A binder for this site on a nuclear transport factor 2 family protein from Ferrimonas has to cover two largely nonpolar surfaces while accommodating the charged groups around them. One is a pocket lined with aromatic and aliphatic side chains, and the other is a C-terminal helical stretch rich in leucine and valine and flanked by arginines. Every structure and binding outcome described here comes from computational prediction rather than measurement.

Target sequence: MSPTPQVAHVDPAALLLRRFVALYQQLDHGQLHRLGEVYHPQISFIDPLHRVEGLPALTHYFDGLYRRLKQCRVQIHDQLVQGDQAALYWTMEFNHPSLNHGDTVRLEGHSHLKFGALIHYHRDYFDAGQMLYEQLPLLGSVIRRVKLRVAP

Starting binder sequence: GSLRAIFEMAKMFYKGAEATLQQALRMLFEALDRNKAAKRNTTDGKEIARLEKNIKELQDLIEEVEALLRNTKKVIRDLAEMLKN

Computed backbone of the complex, before any changes:
Amino acid sequence: MSPTPQVAHVDPAALLLRRFVALYQQLDHGQLHRLGEVYHPQISFIDPLHRVEGLPALTHYFDGLYRRLKQCRVQIHDQLVQGDQAALYWTMEFNHPSLNHGDTVRLEGHSHLKFGALIHYHRDYFDAGQMLYEQLPLLGSVIRRVKLRVAP
Amino acid sequence: GSLRAIFEMAKMFYKGAEATLQQALRMLFEALDRNKAAKRNTTDGKEIARLEKNIKELQDLIEEVEALLRNTKKVIRDLAEMLKN
Repeated sequence: MSPTPQVAHVDPAALLLRRFVALYQQLDHGQLHRLGEVYHPQISFIDPLHRVEGLPALTHYFDGLYRRLKQCRVQIHDQLVQGDQAALYWTMEFNHPSLNHGDTVRLEGHSHLKFGALIHYHRDYFDAGQMLYEQLPLLGSVIRRVKLRVAP
Repeated sequence: GSLRAIFEMAKMFYKGAEATLQQALRMLFEALDRNKAAKRNTTDGKEIARLEKNIKELQDLIEEVEALLRNTKKVIRDLAEMLKN
């Protein structure tokens, strides 16, 4: 059996990613001040609609929605790590009375992270269609019935 | 992280649904008006009965679409509120 010099070979990337996962799985409005524990001050954050540059802007970007959304849970369930980059795979669940008849909305996505001592690049990818799947068949069905009824 | 984009995309979908439902409602009212006009212009009892059935069915569907439109507008307002800073 080989010796395990665990104290002398702590992997800084593994520690950073562990902190990131722990923070994100507990993230709410009251915890936004902690984003600097994992993000570089010049973080570049990108999602399908926005690009946000810098930690103050990112904190502000999160603040609006986290202030109003009382229940949002993120579970990070897989990760692929190589060098100074990682892909983290997650499921997000939240509730809003106007969405999904008030039932839990569930969607899946992943995040591409680039880091040194701190994360300086974060890009989210997610399947927006998962959020809307129930509504698409209903709308199509209604429109089809309207077209049939109004035809001469 | 991407909660704002998620809610913005949801709002975009409901705005499209609103526009689609509004167009559907216009088509239904036009069809309703045509059937009412045809009923005024005939004395044939079988044709009157047919047109009365069509009018009733159009009115029922108008009510269904109006209810969907009201709910859609409410969802859009609620999502817009969530997106305020």

The binder is an 85-residue minibinder with two helices. Its Leu3, Ile6 and Phe7 occupy the pocket, while later parts of helix 1 join helix 2 along target Leu139 to Val150. Each design is made from and compared with the baseline, the best sequence up to that point.

Combining L3Y and L28Y in helix 1 is computed to be unfavorable. Binder Tyr3 keeps the leucine's pocket contacts and adds target Phe94, while Tyr28 trades target Val150 for Arg149 and hydrogen bonds to the Val146 backbone. Binder Leu21, Ala31 and Leu61 each lose a contact, suggesting a poorer fit along the C-terminal stretch, and the pair is dropped.

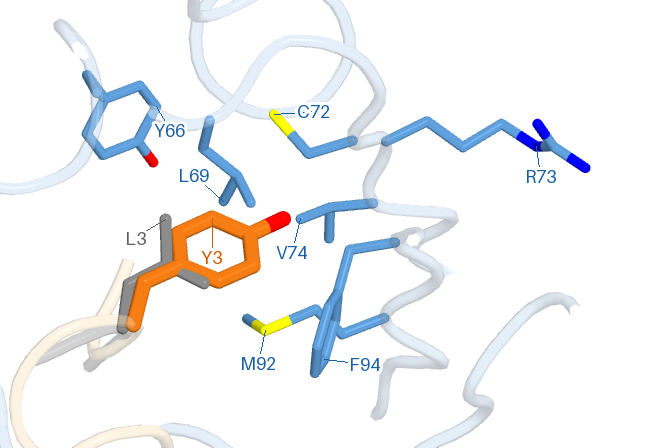
L3Y is shown with the old side chain in gray, the new one in orange and target residues, including Tyr66, Met92 and Phe94, in blue. Only one of the repeated predictions is pictured each time, with dashes for its possible hydrogen bonds; the description keeps to bonds found in a majority of the models.

At the binder's C terminus, N85Q is computed to be neutral. A backbone hydrogen bond to target Arg68 gives way to glancing contacts with His60, Arg67 and Arg68, so that bond probably contributes little. Asparagine stays.

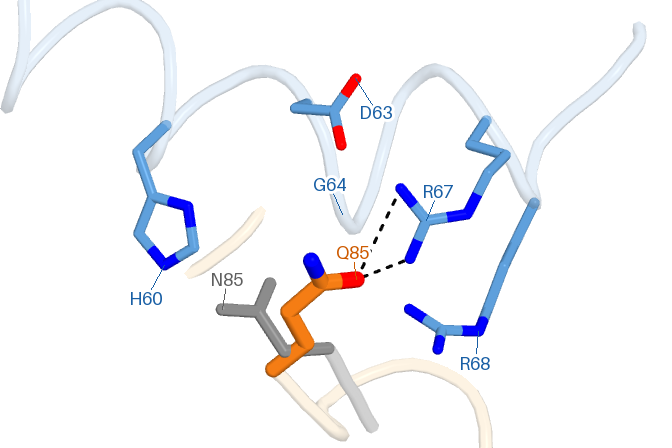
N85Q is shown beside target His60, Arg67 and Arg68.

The helix 1 substitution A17I is expected to enhance affinity and enters the baseline. Both side chains touch target Leu139, so no new partner explains the gain. The larger isoleucine plausibly buries that leucine more completely.

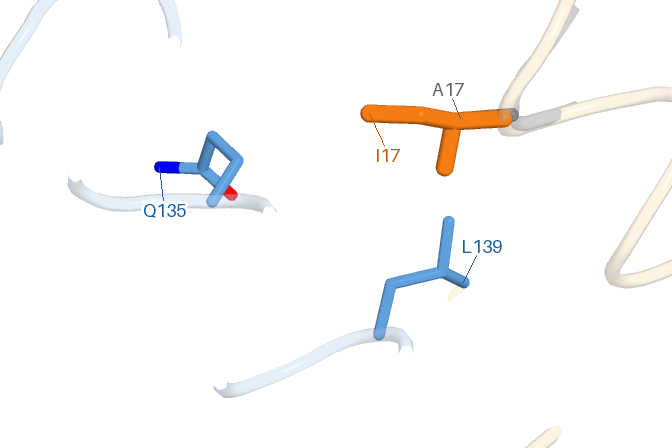
A17I is shown with target Gln135 and Leu139.

In helix 2, V75T leaves predicted affinity essentially unchanged and is not kept. Threonine resembles valine in shape and rests against the same target residue, Ser98, with no evident benefit from its hydroxyl.

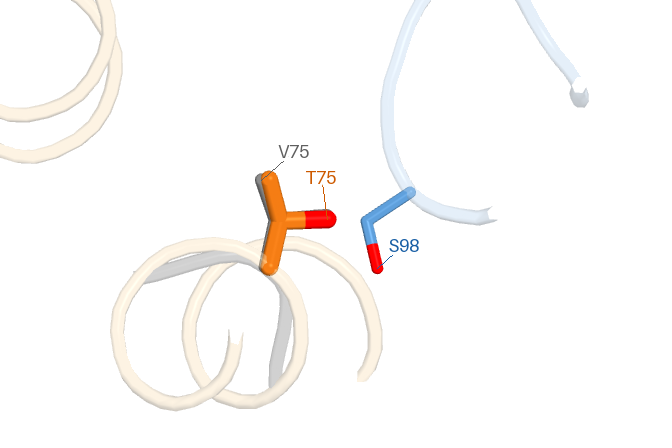
V75T is shown next to target Ser98.

A design carrying L3F and F13I is expected to reduce affinity. Binder Phe3 extends its pocket contacts to target Val74 and Phe94, while Ile13 keeps target Leu132 but exchanges Gln135 and Leu136 for Met131. Binder Ile6 loses target Met92, and binder Met82 loses a backbone hydrogen bond to target Arg68. The penalty cannot be assigned to either substitution, and neither is retained.

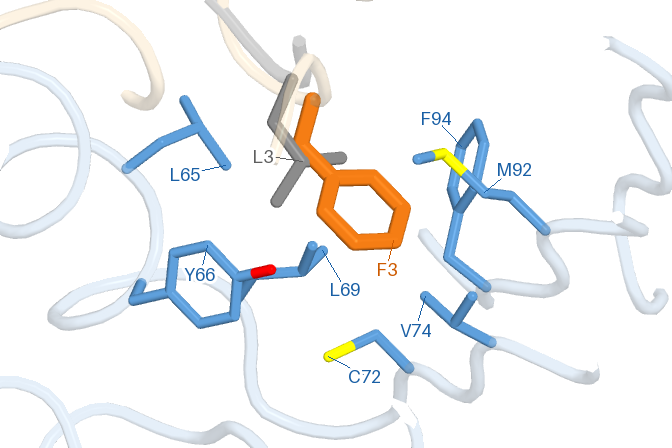
L3F is shown among target Leu65, Val74, Met92 and Phe94.

Together, F13R and T20Y are computed to be strongly unfavorable and are discarded. Binder Arg13 touches target Gly129 and Leu132 but no longer Gln135 or Leu136, and Tyr20 meets target Ile143 as threonine did. A charge beside nonpolar surface, excess bulk at position 20, or both could be responsible.

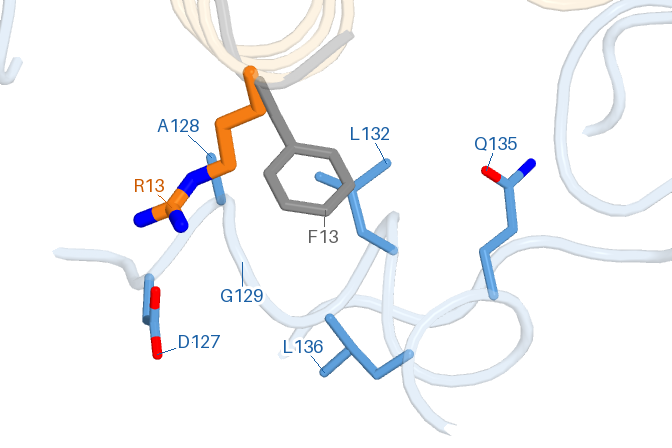
F13R is shown with target Gly129, Leu132, Gln135 and Leu136.

Late in helix 1, A31F is computed to be unfavorable, so alanine remains. The ring still contacts target Val150, but binder Met27 and Arg34 lose their interactions with that valine, and binder Glu57 loses its salt bridge to target Arg149. The bulkier residue appears to displace its neighbors from the target.

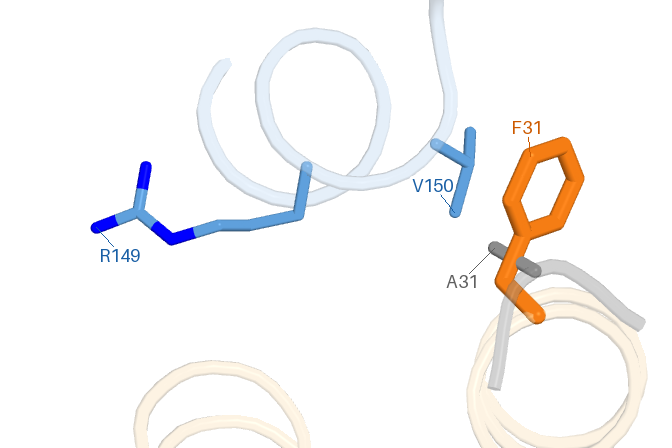
A31F is shown against target Arg149 and Val150.

Introducing I6R with L28E is expected to reduce affinity sharply. In the pocket, binder Arg6 gains target Trp90 but gives up Phe94 and Met131, while Glu28 takes the leucine's place against target Val146. Both put a charge against hydrophobic groups, which probably repay little of the cost of shedding water. Their shares of the loss are unresolved, and the baseline stands.

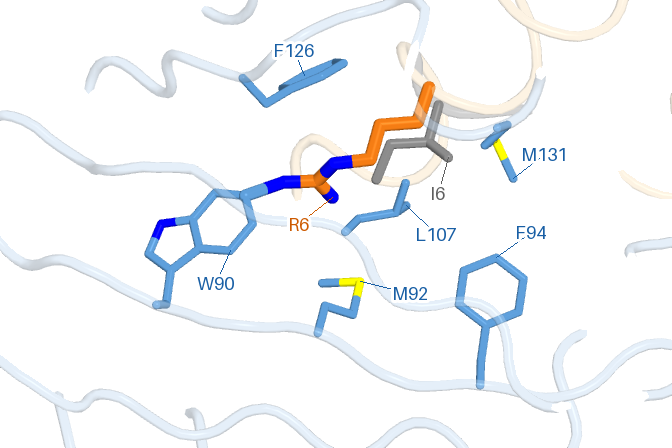
I6R is shown among target Trp90, Phe94, Phe126 and Met131.

The helix 2 pair L68T and V75I is computed to be unfavorable and is set aside. Binder Thr68 no longer reaches target Val142. Ile75 stays on target Ser98, although binder Asp78 stops packing against that serine. The lost hydrophobic contact at position 68 is a plausible cause, but it is not tested separately.

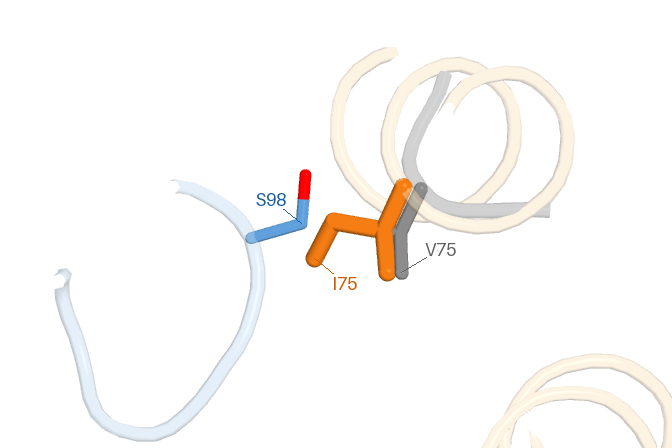
V75I is shown beside target Ser98.

With M9Y in helix 1, no appreciable change in affinity is expected. Tyrosine keeps target Leu49 and Phe126 and swaps Ala128 for Pro48, apparently an even exchange. Methionine is retained.

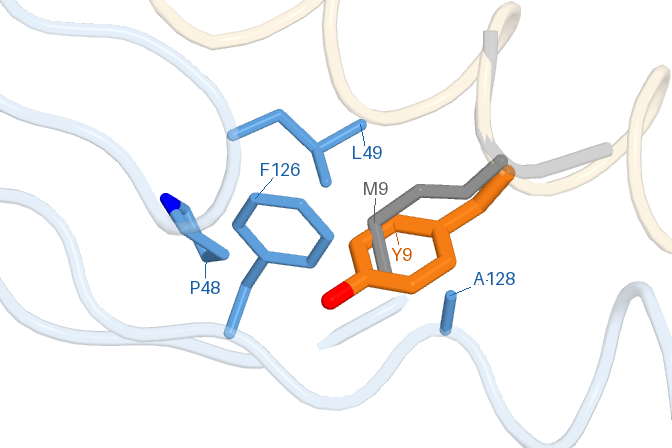
M9Y is shown with target Pro48, Leu49, Phe126 and Ala128.

L61K, in helix 2, is expected to reduce affinity and is not adopted. Leucine lies against target Arg145, Val146 and Arg149, whereas lysine makes no stable contact, and binder Met9, Ile17 and Leu28 each lose a partner. Leucine probably suits the valine and the arginines' aliphatic stems, while lysine brings like charges together.

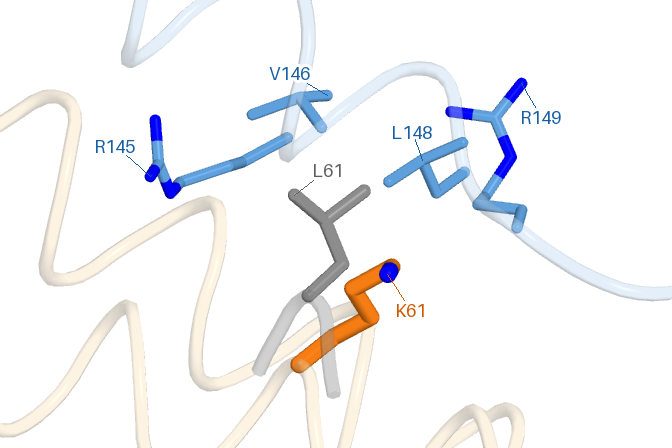
L61K is shown with target Arg145, Val146 and Arg149.

Earlier in the same helix, N54K is computed to be favorable and joins the baseline. Asparagine has no persistent target contact, but the longer lysine hydrogen bonds to the backbone of target Ala151, which may secure the end of that chain. Binder Thr20 also gains target Leu139, while binder Glu57 loses packing against target Arg149 but keeps the salt bridge.

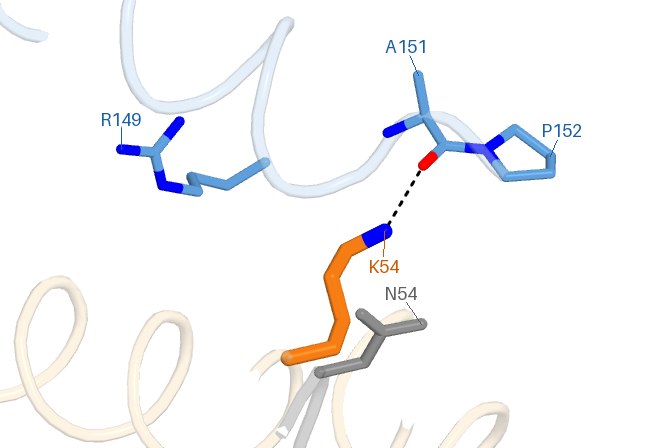
N54K is shown near target Arg149, Ala151 and Pro152.

The computed effect of M27E in helix 1 is negligible, and the baseline is unchanged. Nonpolar contact with target Val150 is replaced by a salt bridge to target Lys147, and the two may be of similar value.

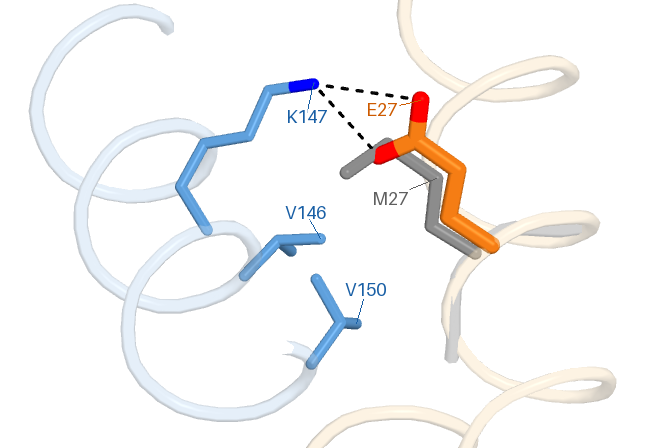
M27E is shown with target Val146, Lys147 and Val150.

Pairing A24M with E57W is expected to reduce affinity. Binder Met24 adds target Ile143 to the existing Val146 contact, while Trp57 replaces the salt bridge to target Arg149 with packing and a backbone hydrogen bond. Binder Leu21 and Leu68 lose target Leu139 and Val142, respectively. Either crowding or the missing charge pair could explain the result, and both substitutions are dropped.

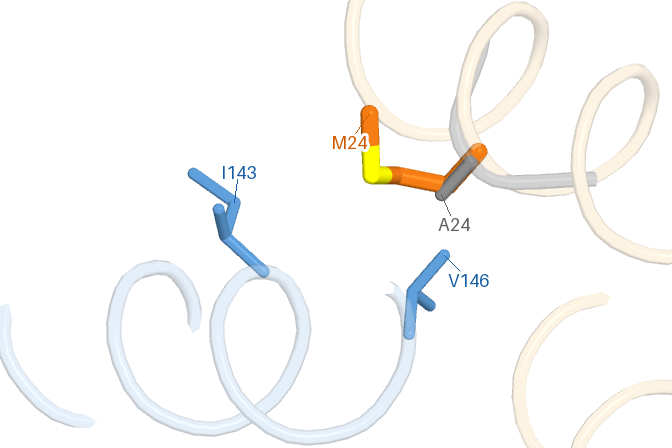
A24M is shown against target Ile143 and Val146.

On its own, L3Y is computed to be neutral and is not carried forward. Tyrosine again adds target Phe94 to the leucine's contacts, so the pocket seems to accept a ring without rewarding it. This points to L28Y as the likelier liability in the earlier pair, although the baseline has since changed.

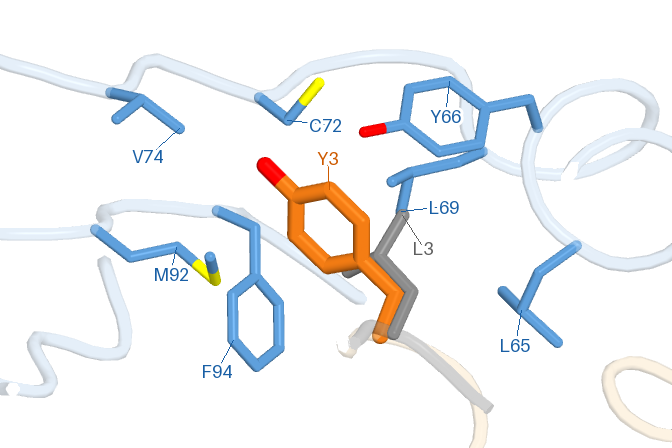
L3Y is shown among target Leu65, Tyr66, Met92 and Phe94.

The A31W design is computed to be strongly unfavorable and is rejected. Tryptophan maintains contact with target Val150, but binder Leu28 and Arg34 lose their hold on that residue, and binder Leu21 loses target Leu139. The penalty grows from phenylalanine to tryptophan, consistent with tight space at position 31.

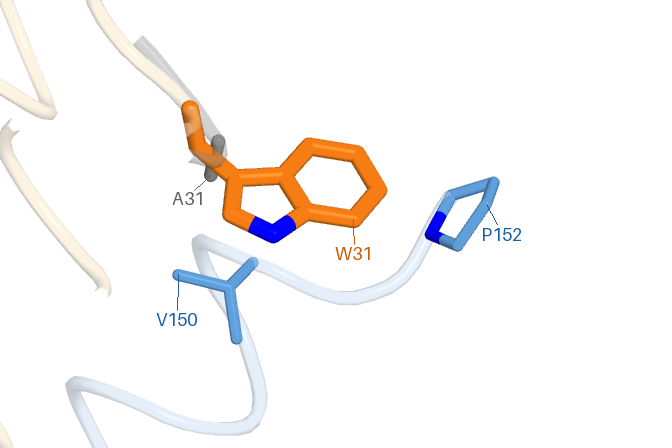
A31W is shown with target Val150 and Pro152.

M27E combined with L68Y is expected to enhance affinity, and both enter the baseline. Binder Glu27 only grazes target Val146 and Val150, whereas Tyr68 spans target Leu138, Leu139 and Val142, of which leucine reached only the last. Because M27E alone is neutral on the same baseline, the gain probably comes from the ring's broader coverage.

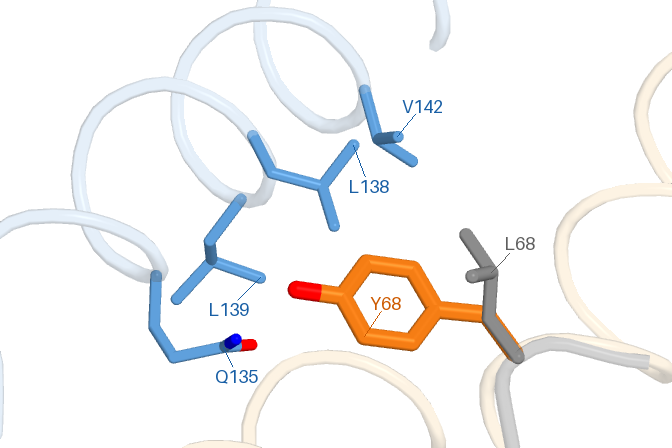
L68Y is shown against target Leu138, Leu139 and Val142.

In helix 1, F13V is expected to leave affinity about where it is, so phenylalanine stays. Valine retains target Leu132 and releases Gln135, which binder Ile17 picks up. An aromatic ring therefore seems dispensable here in this baseline.

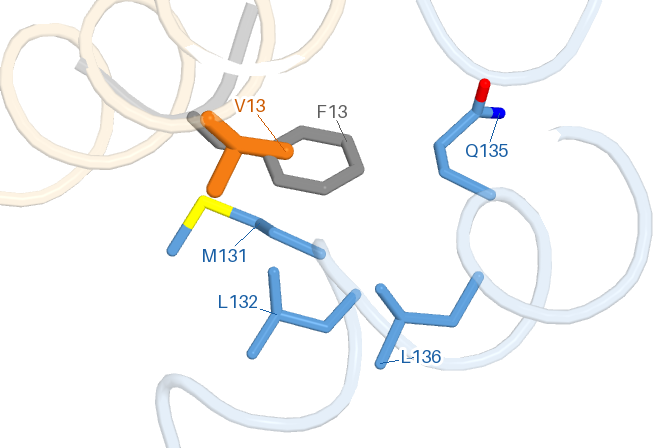
F13V is shown with target Met131, Leu132, Gln135 and Leu136.

The best design overall carries A17I, M27E, N54K and L68Y. It is computed to be far more favorable than the starting binder, and its interface is predicted with confidence.

Final binder sequence: GSLRAIFEMAKMFYKGIEATLQQALRELFEALDRNKAAKRNTTDGKEIARLEKKIKELQDLIEEVEAYLRNTKKVIRDLAEMLKN

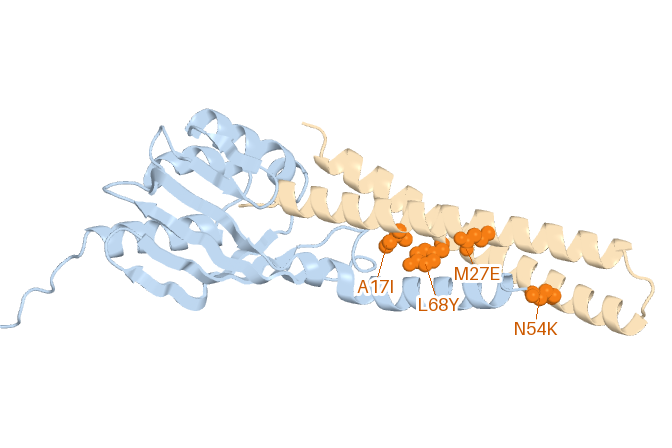
The final complex is shown with the target in pale blue, the binder in pale orange and the side chains that differ from the start as orange spheres.

For this target, the predictions favor a binder that fills the pocket with hydrophobic side chains at positions 3, 6 and 7 and covers the C-terminal stretch with nonpolar groups of well-matched size. These are isoleucine at 17 against target Leu139, leucines at 28 and 61 around Val146, tyrosine at 68 across Leu138, Leu139 and Val142, and a small alanine at 31 against Val150. The favored polar contacts border that packing: binder Lys54 and Arg34 reach the target backbone, and binder Glu57 and Glu64 pair with target Arg149 and Arg145, although only position 54 among these is varied alone. Binder positions 3, 9, 13, 27, 75 and 85 each tolerate at least one alternative without predicted gain. The predictions disfavor large aromatics at 31 and lysine at 61 and, less certainly because the evidence comes from paired substitutions, charges at 6, 13 or 28, tyrosine at 28 and a short polar residue at 68.